# Redesigning a Helical Minibinder Against a Halocatena DUF7344 Domain

The target is a DUF7344 domain-containing protein from Halocatena, and the binder is a 65-residue minibinder.

Target sequence: MTGELTIHTESLRSLPDDTAVFESIINFRRRTMIRYMGQLPPDAAVETSELARVCAAVEQDLPLHKVNHQTYRHAYQAVRQRDIPHLADENVLKRHDRDTITRGKAFPVFIELLGAMDGQLD

Starting binder sequence: SRLEFYKRLLEIAEEYIEEFSNGDSSPVEYDEDDYDSPEDFLEDSKGNAKYLANEFRKLVEKEEQ

The target's binding site is mostly helical. Its greasy part includes F22, I25, I26, L113, A116 and M117. Around this lie charged and polar residues: the acids D18, E23 and D122, the arginines R29, R30, R31 and R82, and H74.

The binder met this surface with two helices and the loop between them. On helix 1, L9, I12, A13 and Y16 all touched the target's F22. On helix 2, L52 and F56 reached F22 and I25, while L59 lay against A116. In the loop, D31 and D34 formed salt bridges with R82, and D34 formed another with R29.

Structures and outcomes here are computed, not measured: each effect on binding is a call made from how a structure prediction model rated the interface. Each variant below was compared with the working design, meaning the best design up to that point.

## I12T, N48F, E55L

Three replacements were made in the starting design. In helix 1, I12 had rested against the target's D18, T19 and F22. In helix 2, N48 had touched I26 and hydrogen-bonded to R31, and E55 had lain against M117.

If I12T, N48F and E55L are made together, the binder is predicted to bind the target far worse. The working design stayed as it was. The model gave no reliable placement for this variant, so its new contacts can't be read. One possible reason is that phenylalanine cannot replace the hydrogen bond N48 made to R31, though the three replacements were not tested apart.

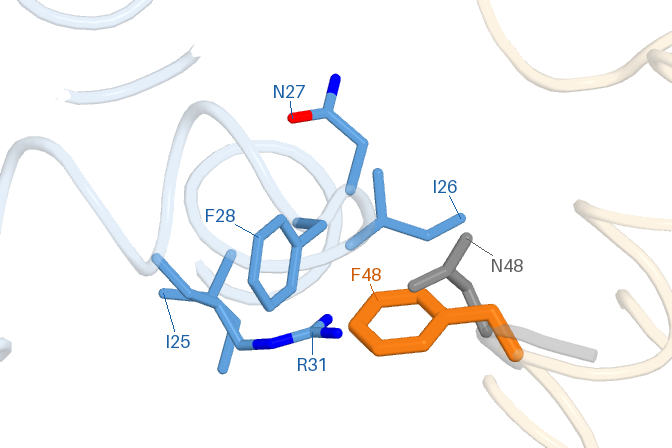
Close-up of N48F, laid onto the earlier design's pose, with the old side chain in gray, the new one in orange and the target's I25, I26, N27, F28 and R31 in blue. Each close-up shows one of several predicted models, with close polar atoms joined by dashes; only those that persist from model to model count as bonds in the text.

## F5H, S45T, E55K

F5, near the start of helix 1, had touched the target's V21. In helix 2, S45 had no steady contact with the target, and E55 lay against M117.

The F5H, S45T, E55K variant was a keeper, predicted to bind the target better, and it became the working design. H5 gave up V21 and hydrogen-bonded to D18. K55 stayed against M117 and added a side-chain hydrogen bond to that residue's backbone. T45 only grazed I26, and the binder's Y51 lost its contact with M117. The new polar contacts may have helped, since histidine can hydrogen-bond to an acid and phenylalanine cannot, but the gain belongs to the set.

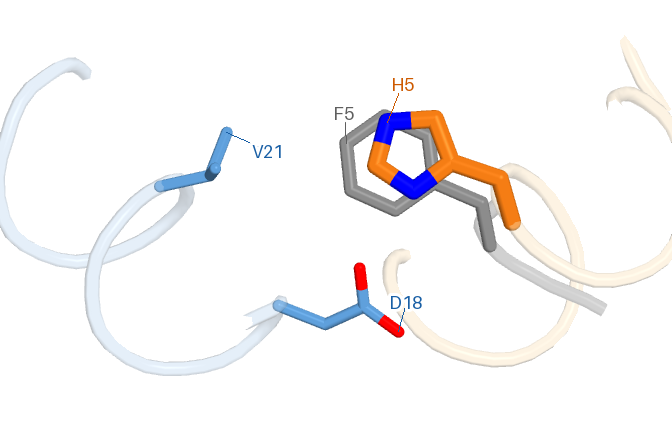
Close-up of F5H with the target's D18 and V21.

## R8L, K58T, L59H

R8 in helix 1 had lain along the target's D18. Near the end of helix 2, K58 had touched Q120, and L59 had covered A116, M117 and Q120.

Here's what R8L, K58T and L59H do to this binder: together they lower its predicted affinity by a wide margin. The variant was dropped. With no trustworthy pose, the fate of each contact is unknown. R8L removed a positive charge beside the acidic D18, which may have contributed, but nothing here separates it from the other two.

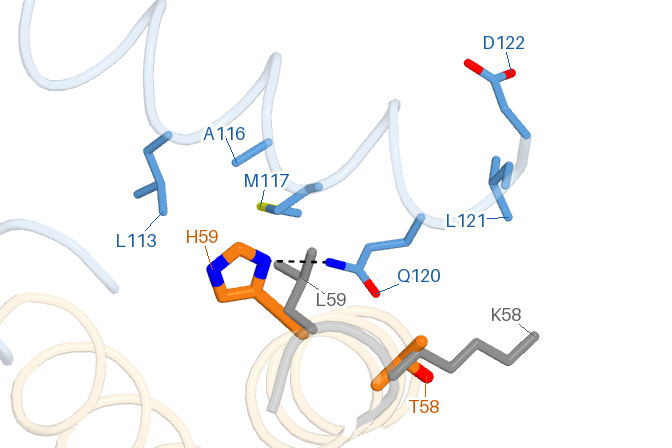
Close-up of L59H and K58T with the target's L113, A116, M117, Q120, L121 and D122.

## I17D, K55I, K58E

I17 in helix 1 had no steady contact with the target. In helix 2, K55 touched M117 and hydrogen-bonded to its backbone, and K58 touched Q120.

The interaction made by the I17D, K55I, K58E variant lost much of its predicted strength against the running best, so the working design was kept. D17 still had no steady target contact. I55 remained against M117 without the hydrogen bond, and E58 merely skimmed Q120. Elsewhere, the binder's Y16 lost E23 and F56 lost L113. Isoleucine's side chain cannot hydrogen-bond, which probably explains the missing bond at 55, though not necessarily the whole drop.

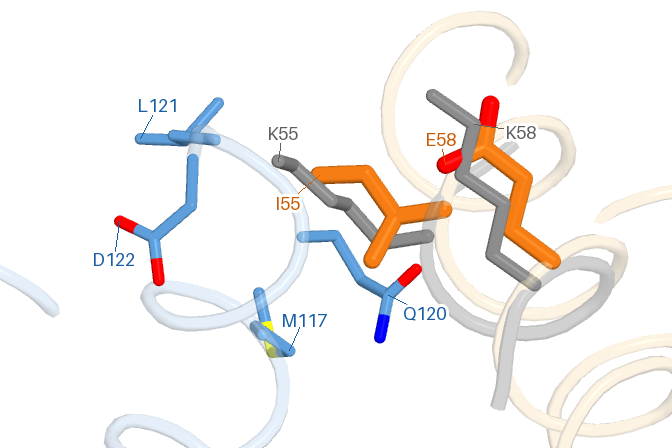
Close-up of K55I and K58E with the target's M117, Q120, L121 and D122.

## I12V, D33N, L52I

I12 touched the target's D18, T19 and F22. D33, in the loop, made slight contact with H74. L52, in helix 2, sat among F22, I25, I26 and M117.

From what the model says, I12V, D33N and L52I together likely diminish binding. The loss was plain rather than large, and the working design did not change. V12 kept D18 and F22 but lost T19. N33 brushed Q77 instead of H74. I52 kept all four of L52's contacts, while the binder's F56 lost F22. Valine is smaller than isoleucine, which may account for the lost contact at position 12.

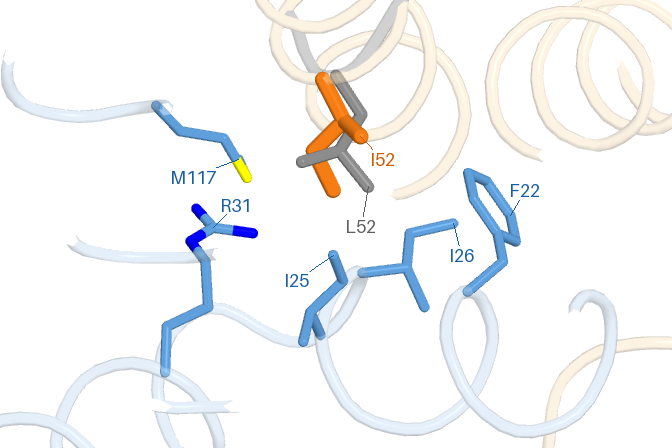
Close-up of L52I with the target's F22, I25, I26, R31 and M117.

## I17D, P27I, K55I

Two of these replacements had appeared together before. I17 had no steady target contact, and K55 touched M117 and hydrogen-bonded to its backbone. The third site, P27 in the loop, lightly met E23.

It is through I17D, P27I and K55I that the binder was modified, and its predicted affinity for the target fell sharply. The replacements were not carried forward. D17 again had no steady target contact, and I27 still only met E23 lightly. I55 touched M117 and L121, but the hydrogen bond was gone. The binder's Y51 moved from R31 to L121, and F56 lost L113. The lost polar contact at 55 may again have mattered, but I17D and K55I had still not been separated.

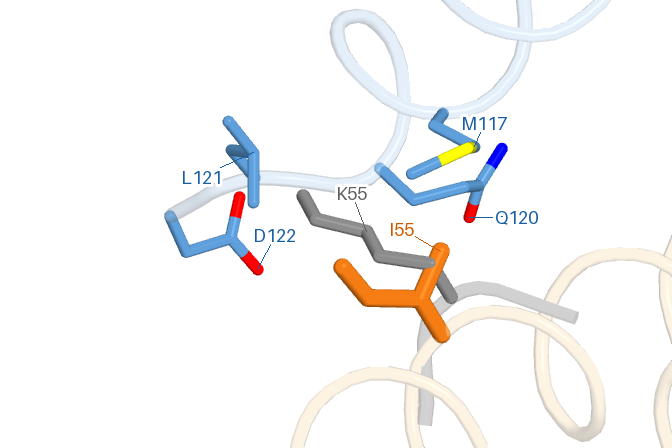
Close-up of K55I with the target's M117, Q120, L121 and D122.

## I12F, A13I, L52V

All three sites faced the greasy patch. I12 touched the target's D18, T19 and F22, A13 touched F22, and L52 touched F22, I25, I26 and M117.

If I12F, A13I and L52V are made, the binder is expected to bind the target far worse. The working design stood. The model could not place this variant with confidence, leaving no contacts to compare. The replacements added bulk at 12 and 13 and removed some at 52, so a poorer fit is a reasonable guess.

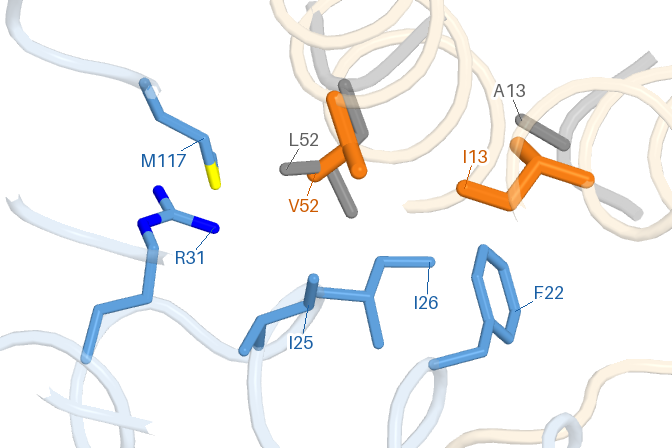
Close-up of L52V and A13I with the target's F22, I25, I26, R31 and M117.

## P27V, D34E, F41I

In the loop, P27 made slight contact with the target's E23, while D34 formed a salt bridge with R29 and a hydrogen bond with H74. F41, in helix 2, had no steady target contact.

The P27V, D34E, F41I variant showed no gain and no loss in predicted binding, and the working design was retained. V27 no longer had a steady contact, and I41 had none either. E34 formed a salt bridge with R82 in place of D34's links to R29 and H74. The binder's Y16 lost E23, and F56 lost L113. Glutamate keeps aspartate's negative charge, which may be why an arginine partner was still available.

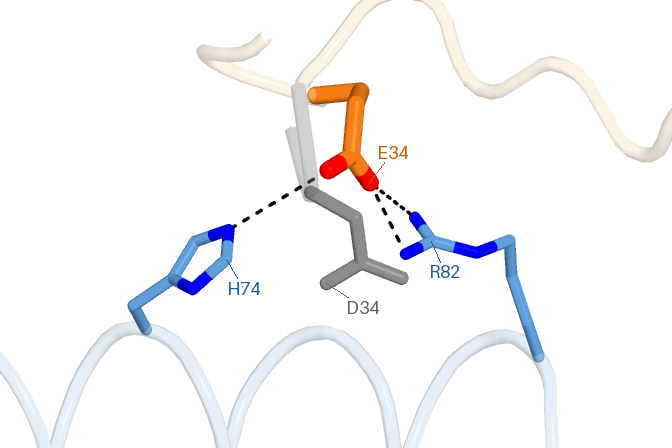
Close-up of D34E, with the old binder laid onto the new pose, and the target's H74 and R82.

## F20L, D34E, A49V

F20, in helix 1, slightly touched the target's I26. D34 again began with its salt bridge to R29 and hydrogen bond to H74. A49, in helix 2, grazed F22 and I26.

Here's what F20L, D34E and A49V do to this binder: they keep its predicted affinity about the same. The variant was not carried forward. L20 had no steady target contact, but V49 settled against F22 and I26. E34 formed salt bridges with R29 and R82 and also lay along R82. The binder's L9 gained F22, while Y16 lost E23 and F56 lost L113. Valine's larger side chain probably explains the firmer contact at 49, and gains and losses may have roughly balanced.

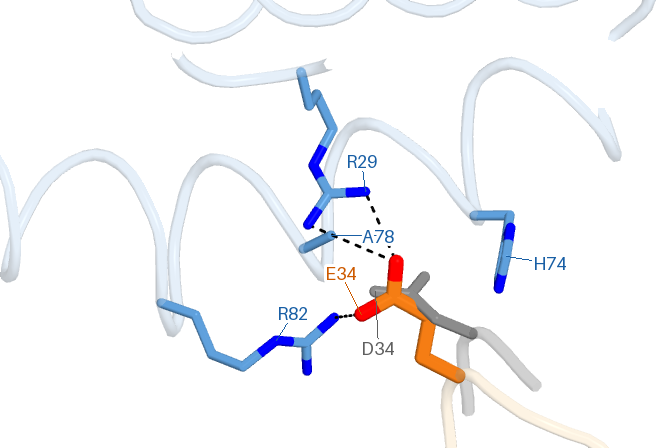
Close-up of D34E with the target's R29, H74, A78 and R82.

## E19K, P27V, D36Y

E19 in helix 1 and D36 in the loop had no steady target contact. P27 made its slight contact with the target's E23.

The interaction made by the E19K, P27V, D36Y variant gained predicted strength over the running best, and the variant became the working design. K19 and Y36 still had no steady contact, and V27 met E23 as lightly as P27 had. These contacts do not explain the improvement, and no single replacement can be credited.

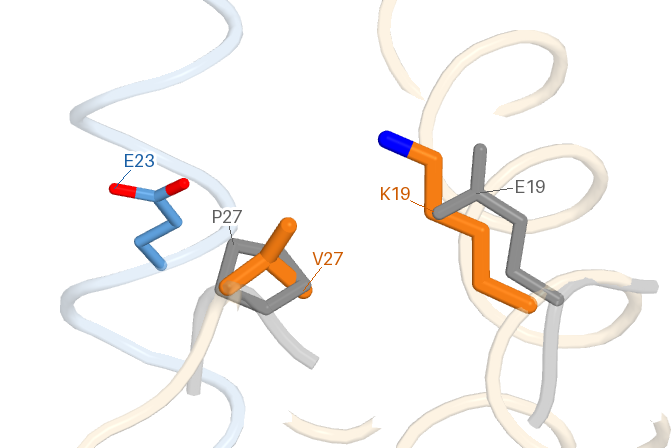
Close-up of P27V and E19K with the target's E23.

## L9F, F20L, Y51K

In helix 1 of the new working design, L9 touched the target's D18, V21 and L113, and F20 touched I26. In helix 2, Y51 lay against R31.

From what the model says, L9F, F20L and Y51K together likely diminish binding, and by a large amount. The working design was unchanged. F9 kept all three of L9's contacts, but L20 and K51 had no steady ones, and the binder's F56 lost L113. Lysine and arginine are both positively charged, so K51 may have been repelled by R31, though the set does not isolate that effect.

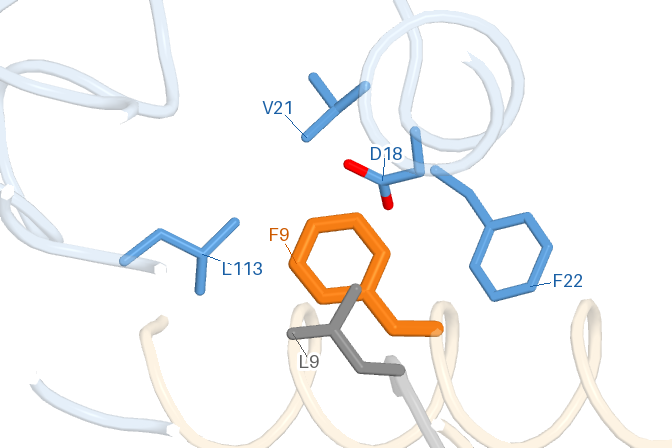
Close-up of L9F with the target's D18, V21, F22 and L113.

## F20L, D40Y, L42Y

F20 touched the target's I26. D40 and L42, both early in helix 2, had no steady target contact.

It is through F20L, D40Y and L42Y that the binder was modified, and its predicted affinity for the target rose. The variant became the working design. L20 lost I26, Y40 just reached E59, and Y42 had no steady contact. Elsewhere in the binder, L9 gained F22, Y16 gained I26, and Y30 made a hydrogen bond to R82 through its own backbone. Y16 gave up its contact and hydrogen bond with E23, and D31 no longer lay along R82. D40Y removed a negative charge near the acidic E59, which may have helped, but the three replacements arrived together.

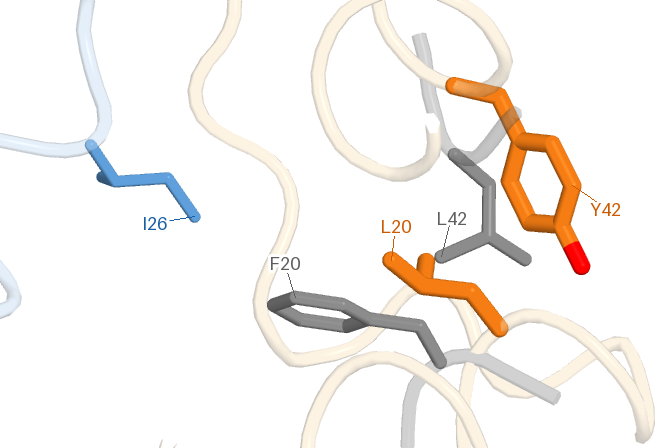
Close-up of F20L and L42Y with the target's I26.

## K55L, K58Q, L59H

These neighbors all lay toward the end of helix 2. K55 touched the target's M117, hydrogen-bonded to the backbone of Q120 and formed a salt bridge with D122. K58 touched Q120 and L121 and hydrogen-bonded to the backbone of L121. L59 covered A116, M117 and Q120.

If K55L, K58Q and L59H are made, the binder is predicted to bind the target worse. The working design was kept. L55 moved to L114, Q58 to M117, and H59 to L113, where its side chain also hydrogen-bonded to the backbone. The binder's R2 gained a salt bridge with E112, and F56 exchanged M117 for I25. Uncharged leucine could not keep K55's salt bridge with D122, a likely part of the loss.

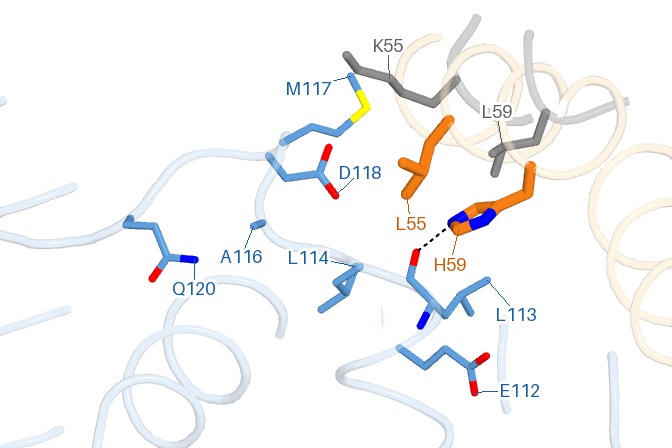
Close-up of K55L and L59H with the target's E112, L113, L114, A116, M117, D118 and Q120.

## I12H, Y35T, L52W

I12 touched the target's D18, T19 and F22, and L52 touched F22, I25, I26 and M117. In the loop, Y35 rested against Q70, T71 and H74 and hydrogen-bonded to T71.

The I12H, Y35T, L52W variant was one to drop, predicted to bind the target far worse. The model offered no dependable pose, so the new contacts remain unknown. Threonine lacks tyrosine's aromatic ring, so it may have left much of the Y35 site unfilled. The other two replacements could have contributed as well.

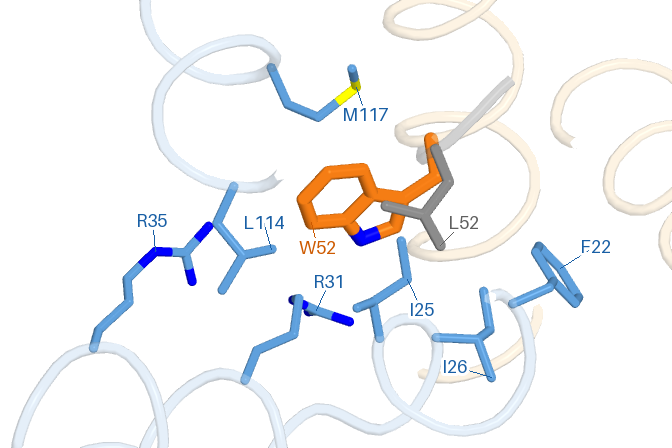
Close-up of L52W with the target's F22, I25, I26, R31, R35, L114 and M117.

## A13K, Y35F, Y36F

A13, in helix 1, touched the target's F22. In the loop, Y35 touched Q70, T71 and H74 and hydrogen-bonded to T71, while Y36 now lay against H74.

Here's what A13K, Y35F and Y36F do to this binder: they lower its predicted affinity greatly. The working design remained in place. Once more, the predicted placement was too uncertain to interpret. Phenylalanine keeps tyrosine's ring but lacks its hydroxyl, so it could not make the hydrogen bond to T71. That may have mattered, as may the charge A13K put near F22.

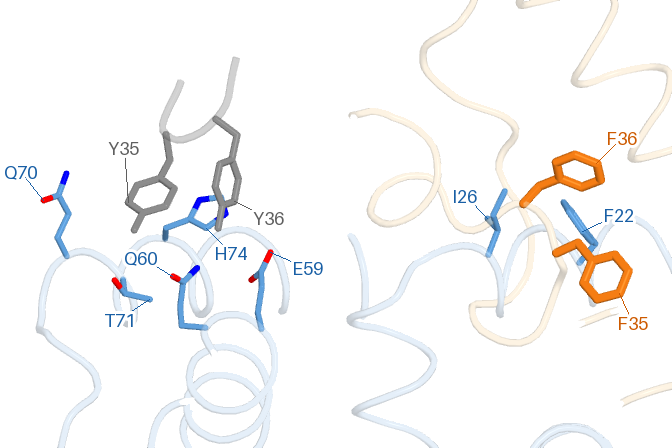
Close-up of Y35F and Y36F, laid onto the earlier design's pose, with the target's F22, I26, E59, Q60, Q70, T71 and H74.

## Y6L, L9M, E29D

In helix 1, Y6 touched the target's L113, and L9 touched D18, V21, F22 and L113. E29, in the loop, formed a salt bridge with R30.

The interaction made by the Y6L, L9M, E29D variant lost predicted strength against the running best, a plain drop, and the variant was set aside. L6 only skimmed L113, and M9 kept every contact of L9 except L113. D29 formed its salt bridge with R82 instead of R30. Leucine is smaller than tyrosine, which may explain the weaker contact at 6.

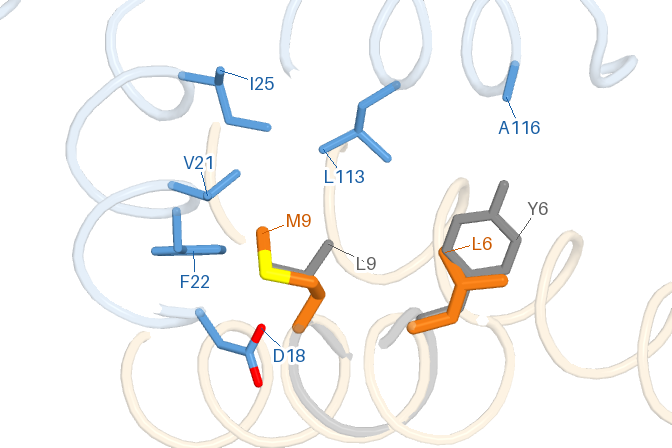
Close-up of L9M and Y6L with the target's D18, V21, F22, I25, L113 and A116.

## I12R, Y35W, L52A

I12 touched the target's D18, T19 and F22. Y35 touched Q70, T71 and H74 and hydrogen-bonded to T71. L52 touched F22, I25, I26 and M117.

From what the model says, I12R, Y35W and L52A together likely diminish binding severely. The working design held its place. R12 kept only F22, W35 kept only Q70, and A52 just grazed F22. The binder's N48 gained a side-chain hydrogen bond to the backbone of F28, but D31 lost its salt bridge with R29 and both its contact and hydrogen bond with H74. Alanine is much smaller than leucine, which probably explains the thin contact at 52.

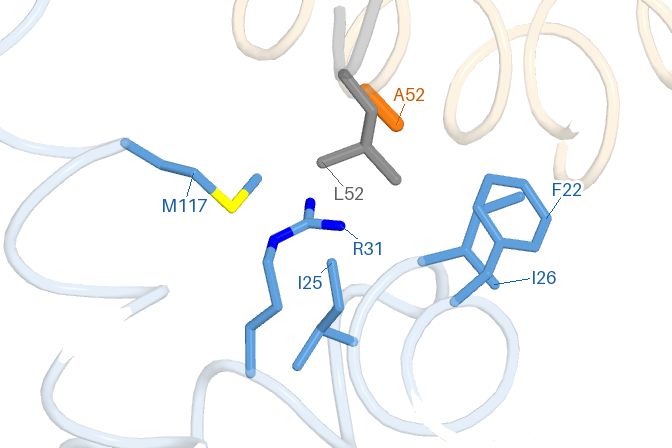
Close-up of L52A with the target's F22, I25, I26, R31 and M117.

## L9N, Y35H, K55I

L9 touched the target's D18, V21, F22 and L113. Y35 touched Q70, T71 and H74 and hydrogen-bonded to T71. K55 touched M117, hydrogen-bonded to the backbone of Q120 and formed a salt bridge with D122.

It is through L9N, Y35H and K55I that the binder was modified, and its predicted affinity for the target fell steeply. The variant was not adopted. The binder sat differently on the target. N9's side chain hydrogen-bonded to the backbones of V21 and F22, H35 brushed E59 and Q60, and I55 brushed L12 and L113. Polar asparagine is a poor stand-in for leucine on a greasy surface, which may have contributed to the shift.

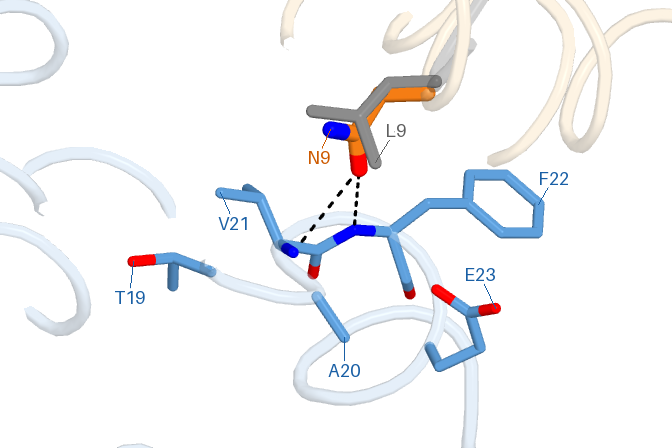
Close-up of L9N, with the old binder laid onto the new pose, and the target's T19, A20, V21, F22 and E23.

## The best design

The best design overall was the one that took on F20L, D40Y and L42Y. It also carried F5H, S45T and E55K, then E19K, P27V and D36Y. It was predicted to bind far better than the starting design, with a confident interface.

Final binder sequence: SRLEHYKRLLEIAEEYIEKLSNGDSSVVEYDEDDYYSPEYFYEDTKGNAKYLANKFRKLVEKEEQ

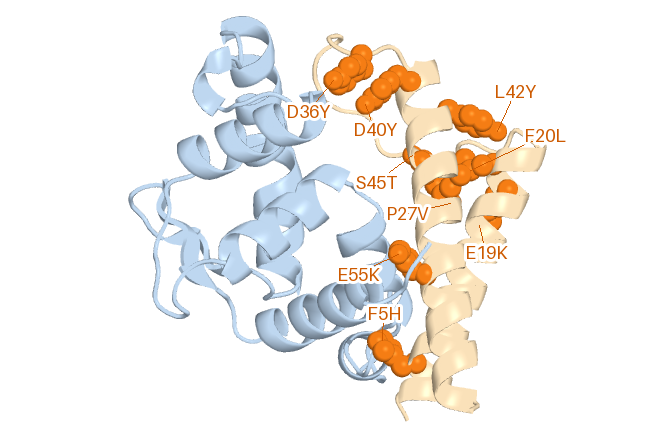
The whole final complex, with the target in pale blue, the binder in pale orange and the side chains that differ from the start as orange spheres.

## What this target wants from a binder

The predictions favor a greasy core on both helices. L9, I12 and A13 on helix 1, with L52 and L59 on helix 2, lay against a patch that includes the target's F22, I25, I26, L113, A116 and M117. Every replacement tried at these five positions, whether larger, smaller or more polar, came in a variant that ranked lower. The advice is to keep leucine at 9, 52 and 59, isoleucine at 12 and alanine at 13. Because the replacements always came in groups, the share owed to each is uncertain.

Around that core, the predictions favor polar and charged side chains matched to their neighbors. Lysine at 55 could reach the target's D122 and nearby backbone, and every variant that replaced it with isoleucine or leucine ranked lower. Lysine at 58 is also worth keeping. Histidine at 5 suits D18, though it arrived in a group. In the loop, acids suit the target's arginines: D34E ranked level in both of its variants, so the charge may matter more there than the exact length.

Tyrosine at 35 deserves particular care. Threonine, phenylalanine, tryptophan and histidine all appeared there in variants that ranked far lower, which suggests that both the ring and the hydroxyl matter.

Other positions look more forgiving. F20L appeared in variants that ranked higher, level and far lower, so leucine there is acceptable in the right company. P27V appeared in one level variant and one improved one. Some helpful changes had little or no direct contact with the target, and the contacts alone do not explain why they helped.

What to avoid, then, is trimming or overfilling the greasy core, placing polar groups within it, or giving up the lysine at 55 or the tyrosine at 35. These are computed preferences, and only experiments can show whether any of these designs binds.